Biochemist: The target is a pyridoxamine 5'-phosphate oxidase family protein from Myxococcota: MTDAERSRAIVTRARAATLSTVARDPAGYPYGSLVAVASDAAGRPLLLLSRLAEHTQNLAERSDASLLFAEELVAGAPLLSGGRVTLLGPCRLVPERERAGARATFLAAHADATYVDFPDFAFYRLEPIAARFVGGFGRMSWVSADEYLA

The starting nanobody, numbered sequentially along its chain, is: QVQLVESGGGLVQAGGSLRLSCAASGRTFRGYIFGWFRQAPGKEREIVGAISWSSGSTYYADSVRGRVTISRDYAQNTVYLQMNSLKPEDTAVYYCAALSEDGVEGYRYPSGYDYWGQGTQVTVSS

Here is the predicted structure of the unmutated complex.
């Protein structure tokens, strides 16, 4: 399994990730938040975000973002031994014409999302431009967007 | 130590207007959502609307949409509920509440909120 294939596997199995956005106040600082996540068929992360949340307002000002995905550690494992992926890229509102597909994809991963149709929530998608793979045990690389999406 | 104090309730005739205030103290509220709830006699507490403290983004329940506006004033640390075209069905005790946006999925439900005011009575006469 290539580093790109392993990266896709980590991302597509994940149900949550750390979203980093660019804060508006204090301006320019990375702002971390935990988000529920699903993946589309290409392995692009799909999020369901409320306009009431800080990270959503940050994305409206600046779409540059990252998502950090980490595999769960077994009890007793060294803290930094687990596989993880950082996807970097713009995170933007899913177009209305794609909303029905995004909804189906998100509910397949989060059947209990009773808020899916609340009018203040909307789907966002991160378009990867680069990925940082760390597989554990010294295995690590930068994965290009073309390799990740292939 | 956190306190939310509602004021501005009272008796008003149908078609009239009232402005409710929620004075907040005891912490900074950046990253909080303020909700206005109401409870009519014999009914469960229901959301009227909500506002993000930081962004000013709002939500309004269908039963009041077009008749209410929620706003905030940073300097006074206060959230407002402006109600217009009041109807007898709007008669209720009105509550201000606040929750961390970490729980935003639950903002429509009373159980999602960390802090509550004691309420102010609004009575709309026919």

Structural biologist: Every structure here, and every gain, loss or tie, is computed rather than measured.

Biochemist: What comes of S to K at position 54, Y to D at 59 and E to F at 101?

Structural biologist: Together they are predicted to diminish binding sharply, leaving no reliable pose. Originally, S54 in CDR2 hydrogen-bonds to target E54, Y59 grazes the target, and E101 in CDR3 bonds to target E54's backbone. Phenylalanine's side chain cannot do that, but any swap could be responsible.

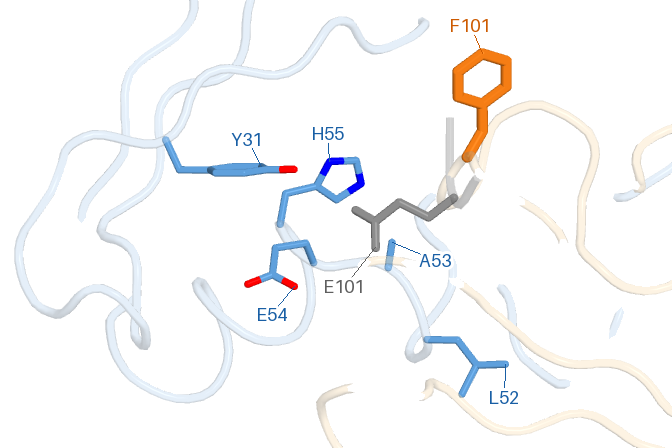
E to F at position 101 near target A53 and E54, with the old side chain gray, the new orange and target residues blue. These views use one predicted model apiece and draw its polar contacts as dashes; the discussion ignores those that don't recur across predictions.

Biochemist: And R to K at position 30, S to R at 54 and E to M at 105?

Structural biologist: Predicted binding is greatly diminished, again without a dependable pose. R30 in CDR1 starts out salt-bridged to target E54, while E105 rests against target Y115. Both variants put a long, positive side chain at 54, which may fit poorly despite the nearby acid.

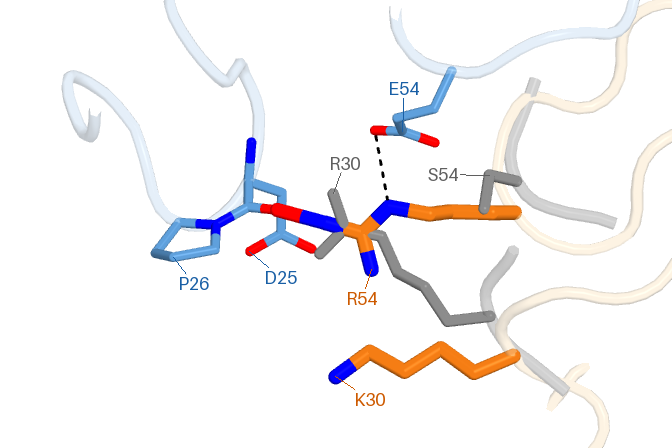
S to R at position 54 and R to K at 30, with target D25, P26 and E54.

Biochemist: What about Y to F at position 59 with G to S at 103?

Structural biologist: Binding is predicted to stay about level, so the starting design remains the incumbent. Either ring at 59 only brushes target R51, P119 and D120, and neither residue at 103 makes lasting contact. The tyrosine hydroxyl seems dispensable.

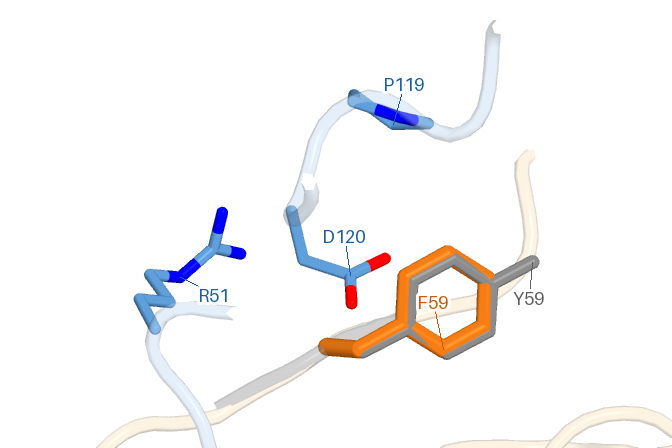
Y to F at position 59, with target R51, P119 and D120.

Biochemist: Suppose we take E to G at position 101 and R to I at 108?

Structural biologist: That is predicted to diminish binding severely, and no trustworthy pose emerges. Glycine removes the side chain lying against target A53 and E54, and may loosen CDR3. Isoleucine could lack arginine's reach toward target F118.

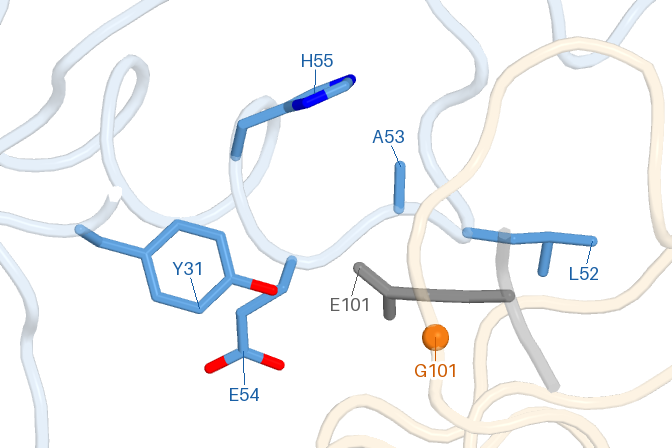
E to G at position 101, with target A53, E54 and H55.

Biochemist: How about G to N at position 31, V to A at 104 and Y to P at 107?

Structural biologist: They too are predicted to diminish binding heavily, with the pose unresolved. G31 has no stable contact to lose, but V104 nestles against target S50, L52 and F121, and Y107 touches target L52 while hydrogen-bonding to D120. Alanine offers less surface, and proline has no hydroxyl and restricts the backbone.

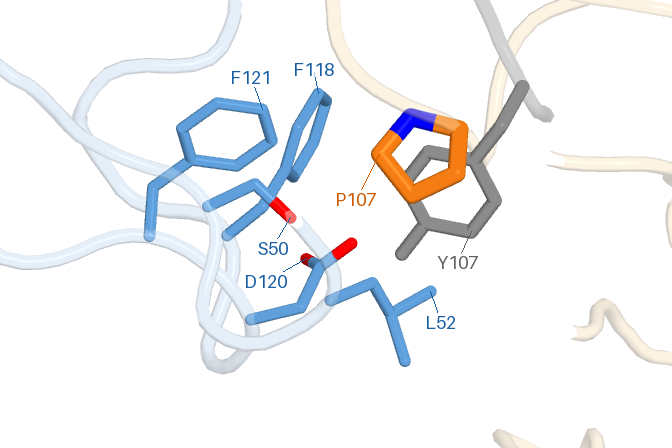
Y to P at position 107, with target S50, L52 and D120.

Biochemist: What happens with R to K at position 30, S to Q at 57 and Y to F at 59?

Structural biologist: This variant is predicted to boost binding and becomes the incumbent. K30 keeps the bond to target D25's backbone but drops the E54 salt bridge. Binder Q57 gives up serine's hydrogen bonds and lies across target R51, L52 and Q57, while binder S55 loses its packing and F59 stays peripheral. Glutamine's larger surface may help, though no swap is isolated.

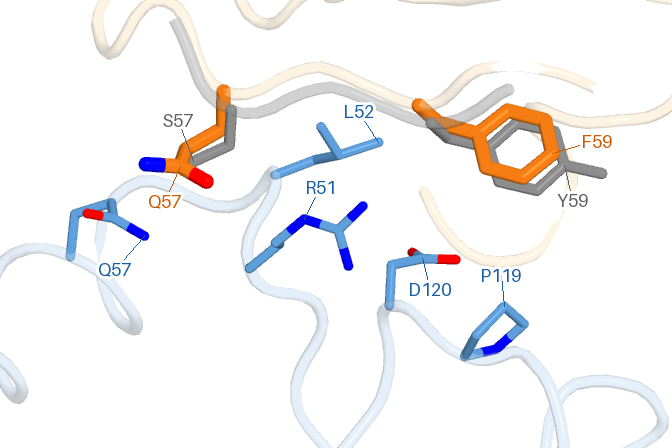
S to Q at position 57 and Y to F at 59, with target R51, L52 and Q57.

Biochemist: From there, S to G at position 55 and E to D at 101?

Structural biologist: The pair is predicted to boost binding, and both carry forward. Position 55 still only skims the target, but binder S52 and the backbone of S54 gain hydrogen bonds to target Q57. D101 loses a bond to target Y31 yet keeps its hold on A53 and E54's backbone. The shorter acid no longer crowds E54's negative charge, plausibly easing repulsion.

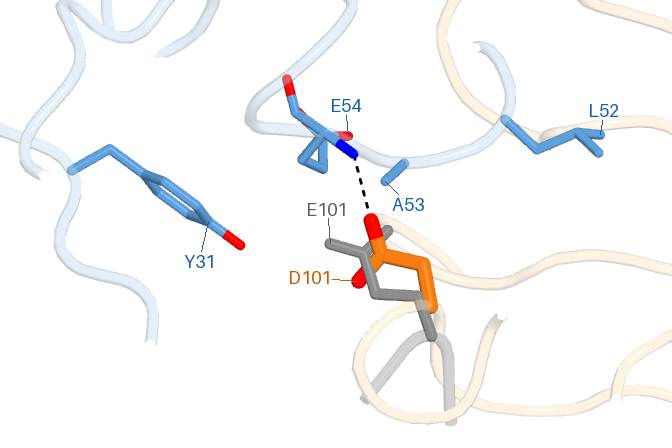
E to D at position 101, with target Y31, A53 and E54.

Biochemist: And G to A at position 55, Q to N at 57 and Y to I at 109?

Structural biologist: Expect greatly diminished binding. A55 gains packing and a backbone bond with target Q57, while S54 loses its own bond there. N57 bonds to target R51's backbone but sheds glutamine's packing, and I109 abandons tyrosine's contact with target F118. The new bonds perhaps cannot repay the lost surface.

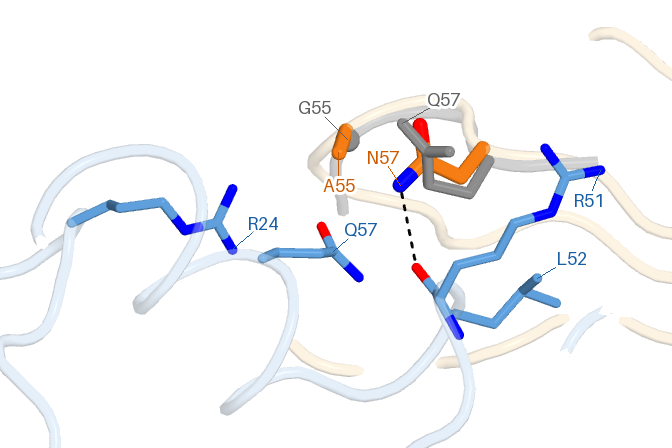
Q to N at position 57 and G to A at 55, with target R51, L52 and Q57.

Biochemist: What of G to R at position 31, S to E at 52 and S to N at 54?

Structural biologist: Binding is predicted to diminish steeply. R31 forms a salt bridge and hydrogen bond with target D25, but K30 loses its bond there. E52 leaves target L52 and merely rests against target Q57, and N54 loses serine's bonds to target E54 and Q57. Larger residues seem to disrupt this CDR2 network.

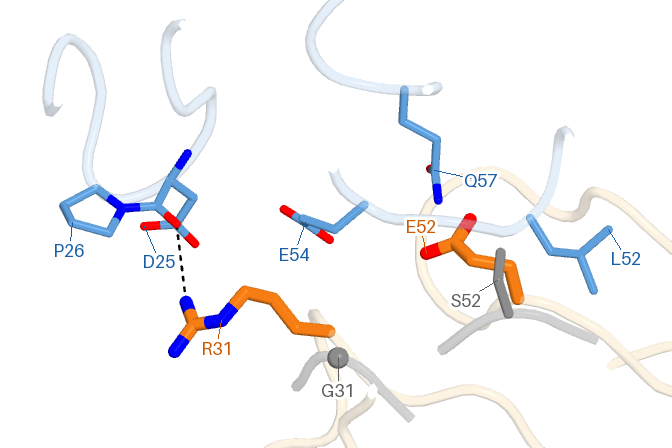
S to E at position 52 and G to R at 31, with target D25, L52 and Q57.

Biochemist: Then S to N at position 54, F to W at 59 and R to L at 108?

Structural biologist: These are predicted to diminish binding drastically, with no convincing pose. In the incumbent, R108 both contacts target F118 and salt-bridges to D120, a pairing leucine cannot make. Asparagine again replaces the bonding serine, and tryptophan adds bulk at the interface's edge.

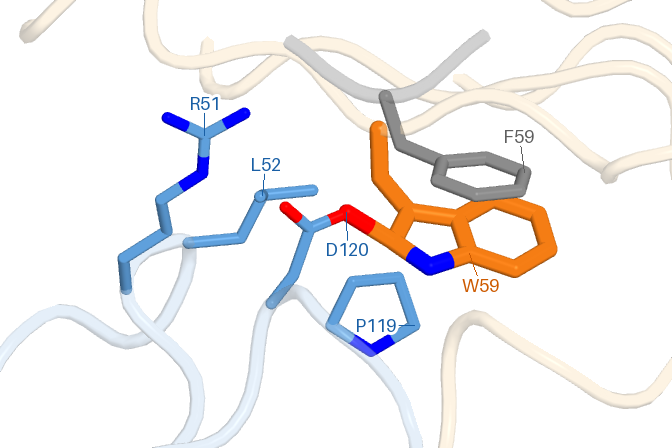
F to W at position 59, with target R51, P119 and D120.

Biochemist: How does E to S at position 105 fare with Y to W at 107?

Structural biologist: It is predicted to diminish binding by a wide margin. S105 still touches target Y115 and F121, and W107 still meets L52 and D120, but the hydrogen bond to D120 disappears. Tyrosine's hydroxyl may suit that acid better, although the swaps cannot be separated.

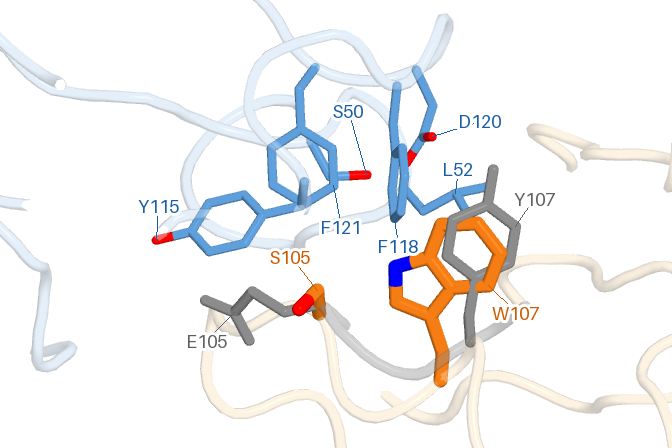
Y to W at position 107 and E to S at 105, with target L52, Y115, D120 and F121.

Biochemist: What about G to R at position 55 and V to I at 104?

Structural biologist: They are predicted to diminish binding, though less drastically. R55 presses against target R24 and Q57, bringing positive charges together. I104 only grazes target F121, where valine sits against both S50 and F121. Repulsion or poorer fit may outweigh the contacts F59 and Y107 gain.

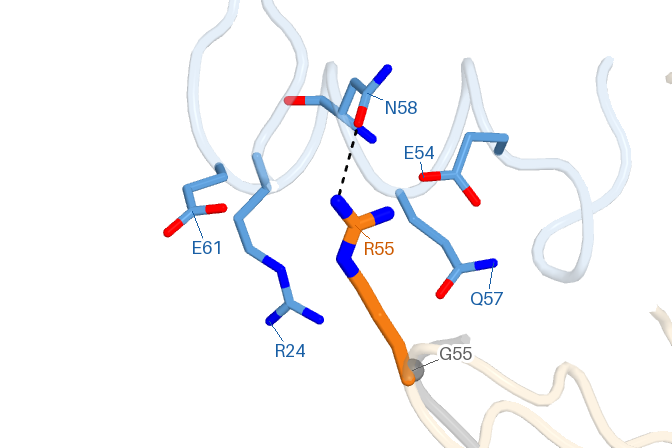
G to R at position 55, with target R24 and Q57.

Biochemist: And Y to H at position 107 with R to I at 108?

Structural biologist: Here predicted binding is much diminished. H107 keeps tyrosine's contacts, including the bond to target D120, and adds F121. I108 still touches target F118 but cannot salt-bridge to D120, and K30 loses a salt bridge to target D25. I infer that the charge at 108 matters, beyond packing alone.

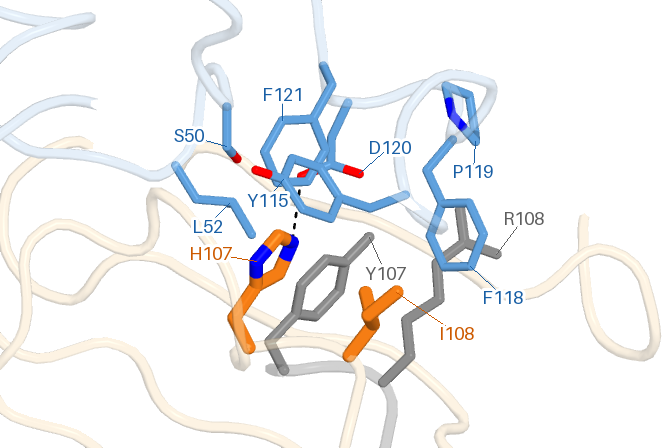
Y to H at position 107 and R to I at 108, with target F118, D120 and F121.

Biochemist: Take S to T at position 54, Y to W at 107 and Y to R at 109?

Structural biologist: That combination is predicted to diminish binding greatly and yields no credible pose. It disturbs the residues bonding to target E54 and D120 and the ring against F118. Threonine retains a hydroxyl, but its branch may crowd the loop.

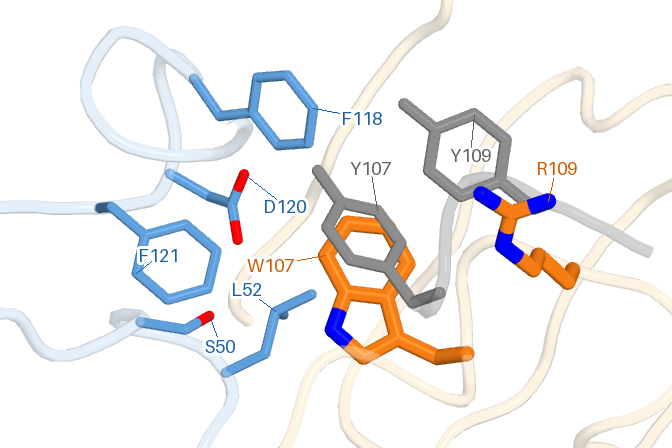
Y to W at position 107 and Y to R at 109, with target L52, F118 and D120.

Biochemist: What about L to I at position 99 and S to E at 111?

Structural biologist: These are predicted to boost binding, making a new incumbent. Neither CDR3 position holds steady contact before or after, so direct contacts don't explain it; the loops may settle differently. F59 gains packing on target L52 and D120, and G55 takes over S54's backbone bond to target Q57. V104 leaves target S50 and Y109 leaves F118, so those contacts look expendable.

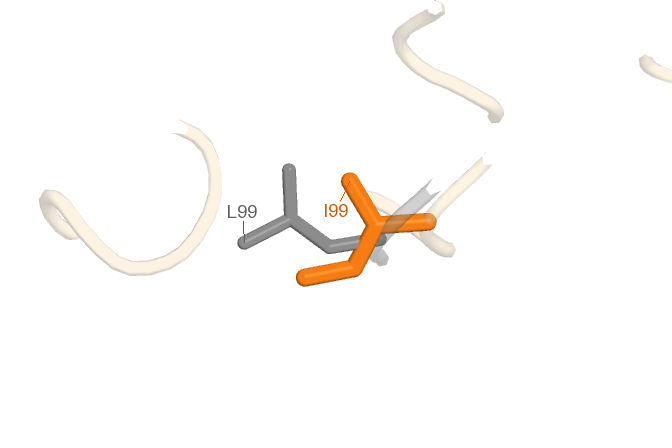
L to I at position 99, with no target residue near enough to draw.

Biochemist: Which design comes out best overall?

Structural biologist: That one, carrying K30, G55, Q57, F59, I99, D101 and E111. It is predicted to boost binding greatly over the start, with moderate confidence in its interface: QVQLVESGGGLVQAGGSLRLSCAASGRTFKGYIFGWFRQAPGKEREIVGAISWSGGQTFYADSVRGRVTISRDYAQNTVYLQMNSLKPEDTAVYYCAAISDDGVEGYRYPEGYDYWGQGTQVTVSS

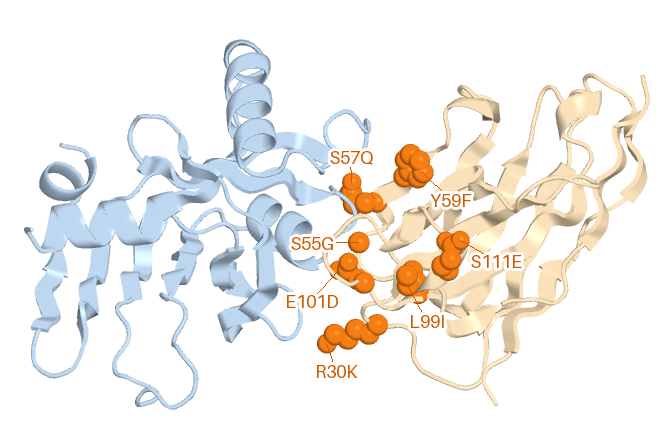
The final complex, target pale blue and binder pale orange, with side chains that differ from the start as orange spheres.

Biochemist: So what does this target want from a binder?

Structural biologist: The predictions favor surrounding target L52 with binder I33, S52, Q57, F59 and Y107. Target D120 suits a hydrogen-bonding tyrosine at 107 and a positive arginine at 108, which also covers F118. Lysine at 30 pairs with target D25, a short acid at 101 reaches E54's backbone, and E105 lies against Y115 and F121. Small residues at binder 52 and 55 bond to target Q57, while binder T58's backbone holds R51.

They disfavor arginine at 55 beside target R24, aliphatic residues at 108, and replacing Y107. Replacing S54 or V104 also accompanies predicted losses, though neither is a main contact in the final model. Since every variant combines swaps, these preferences remain inferences.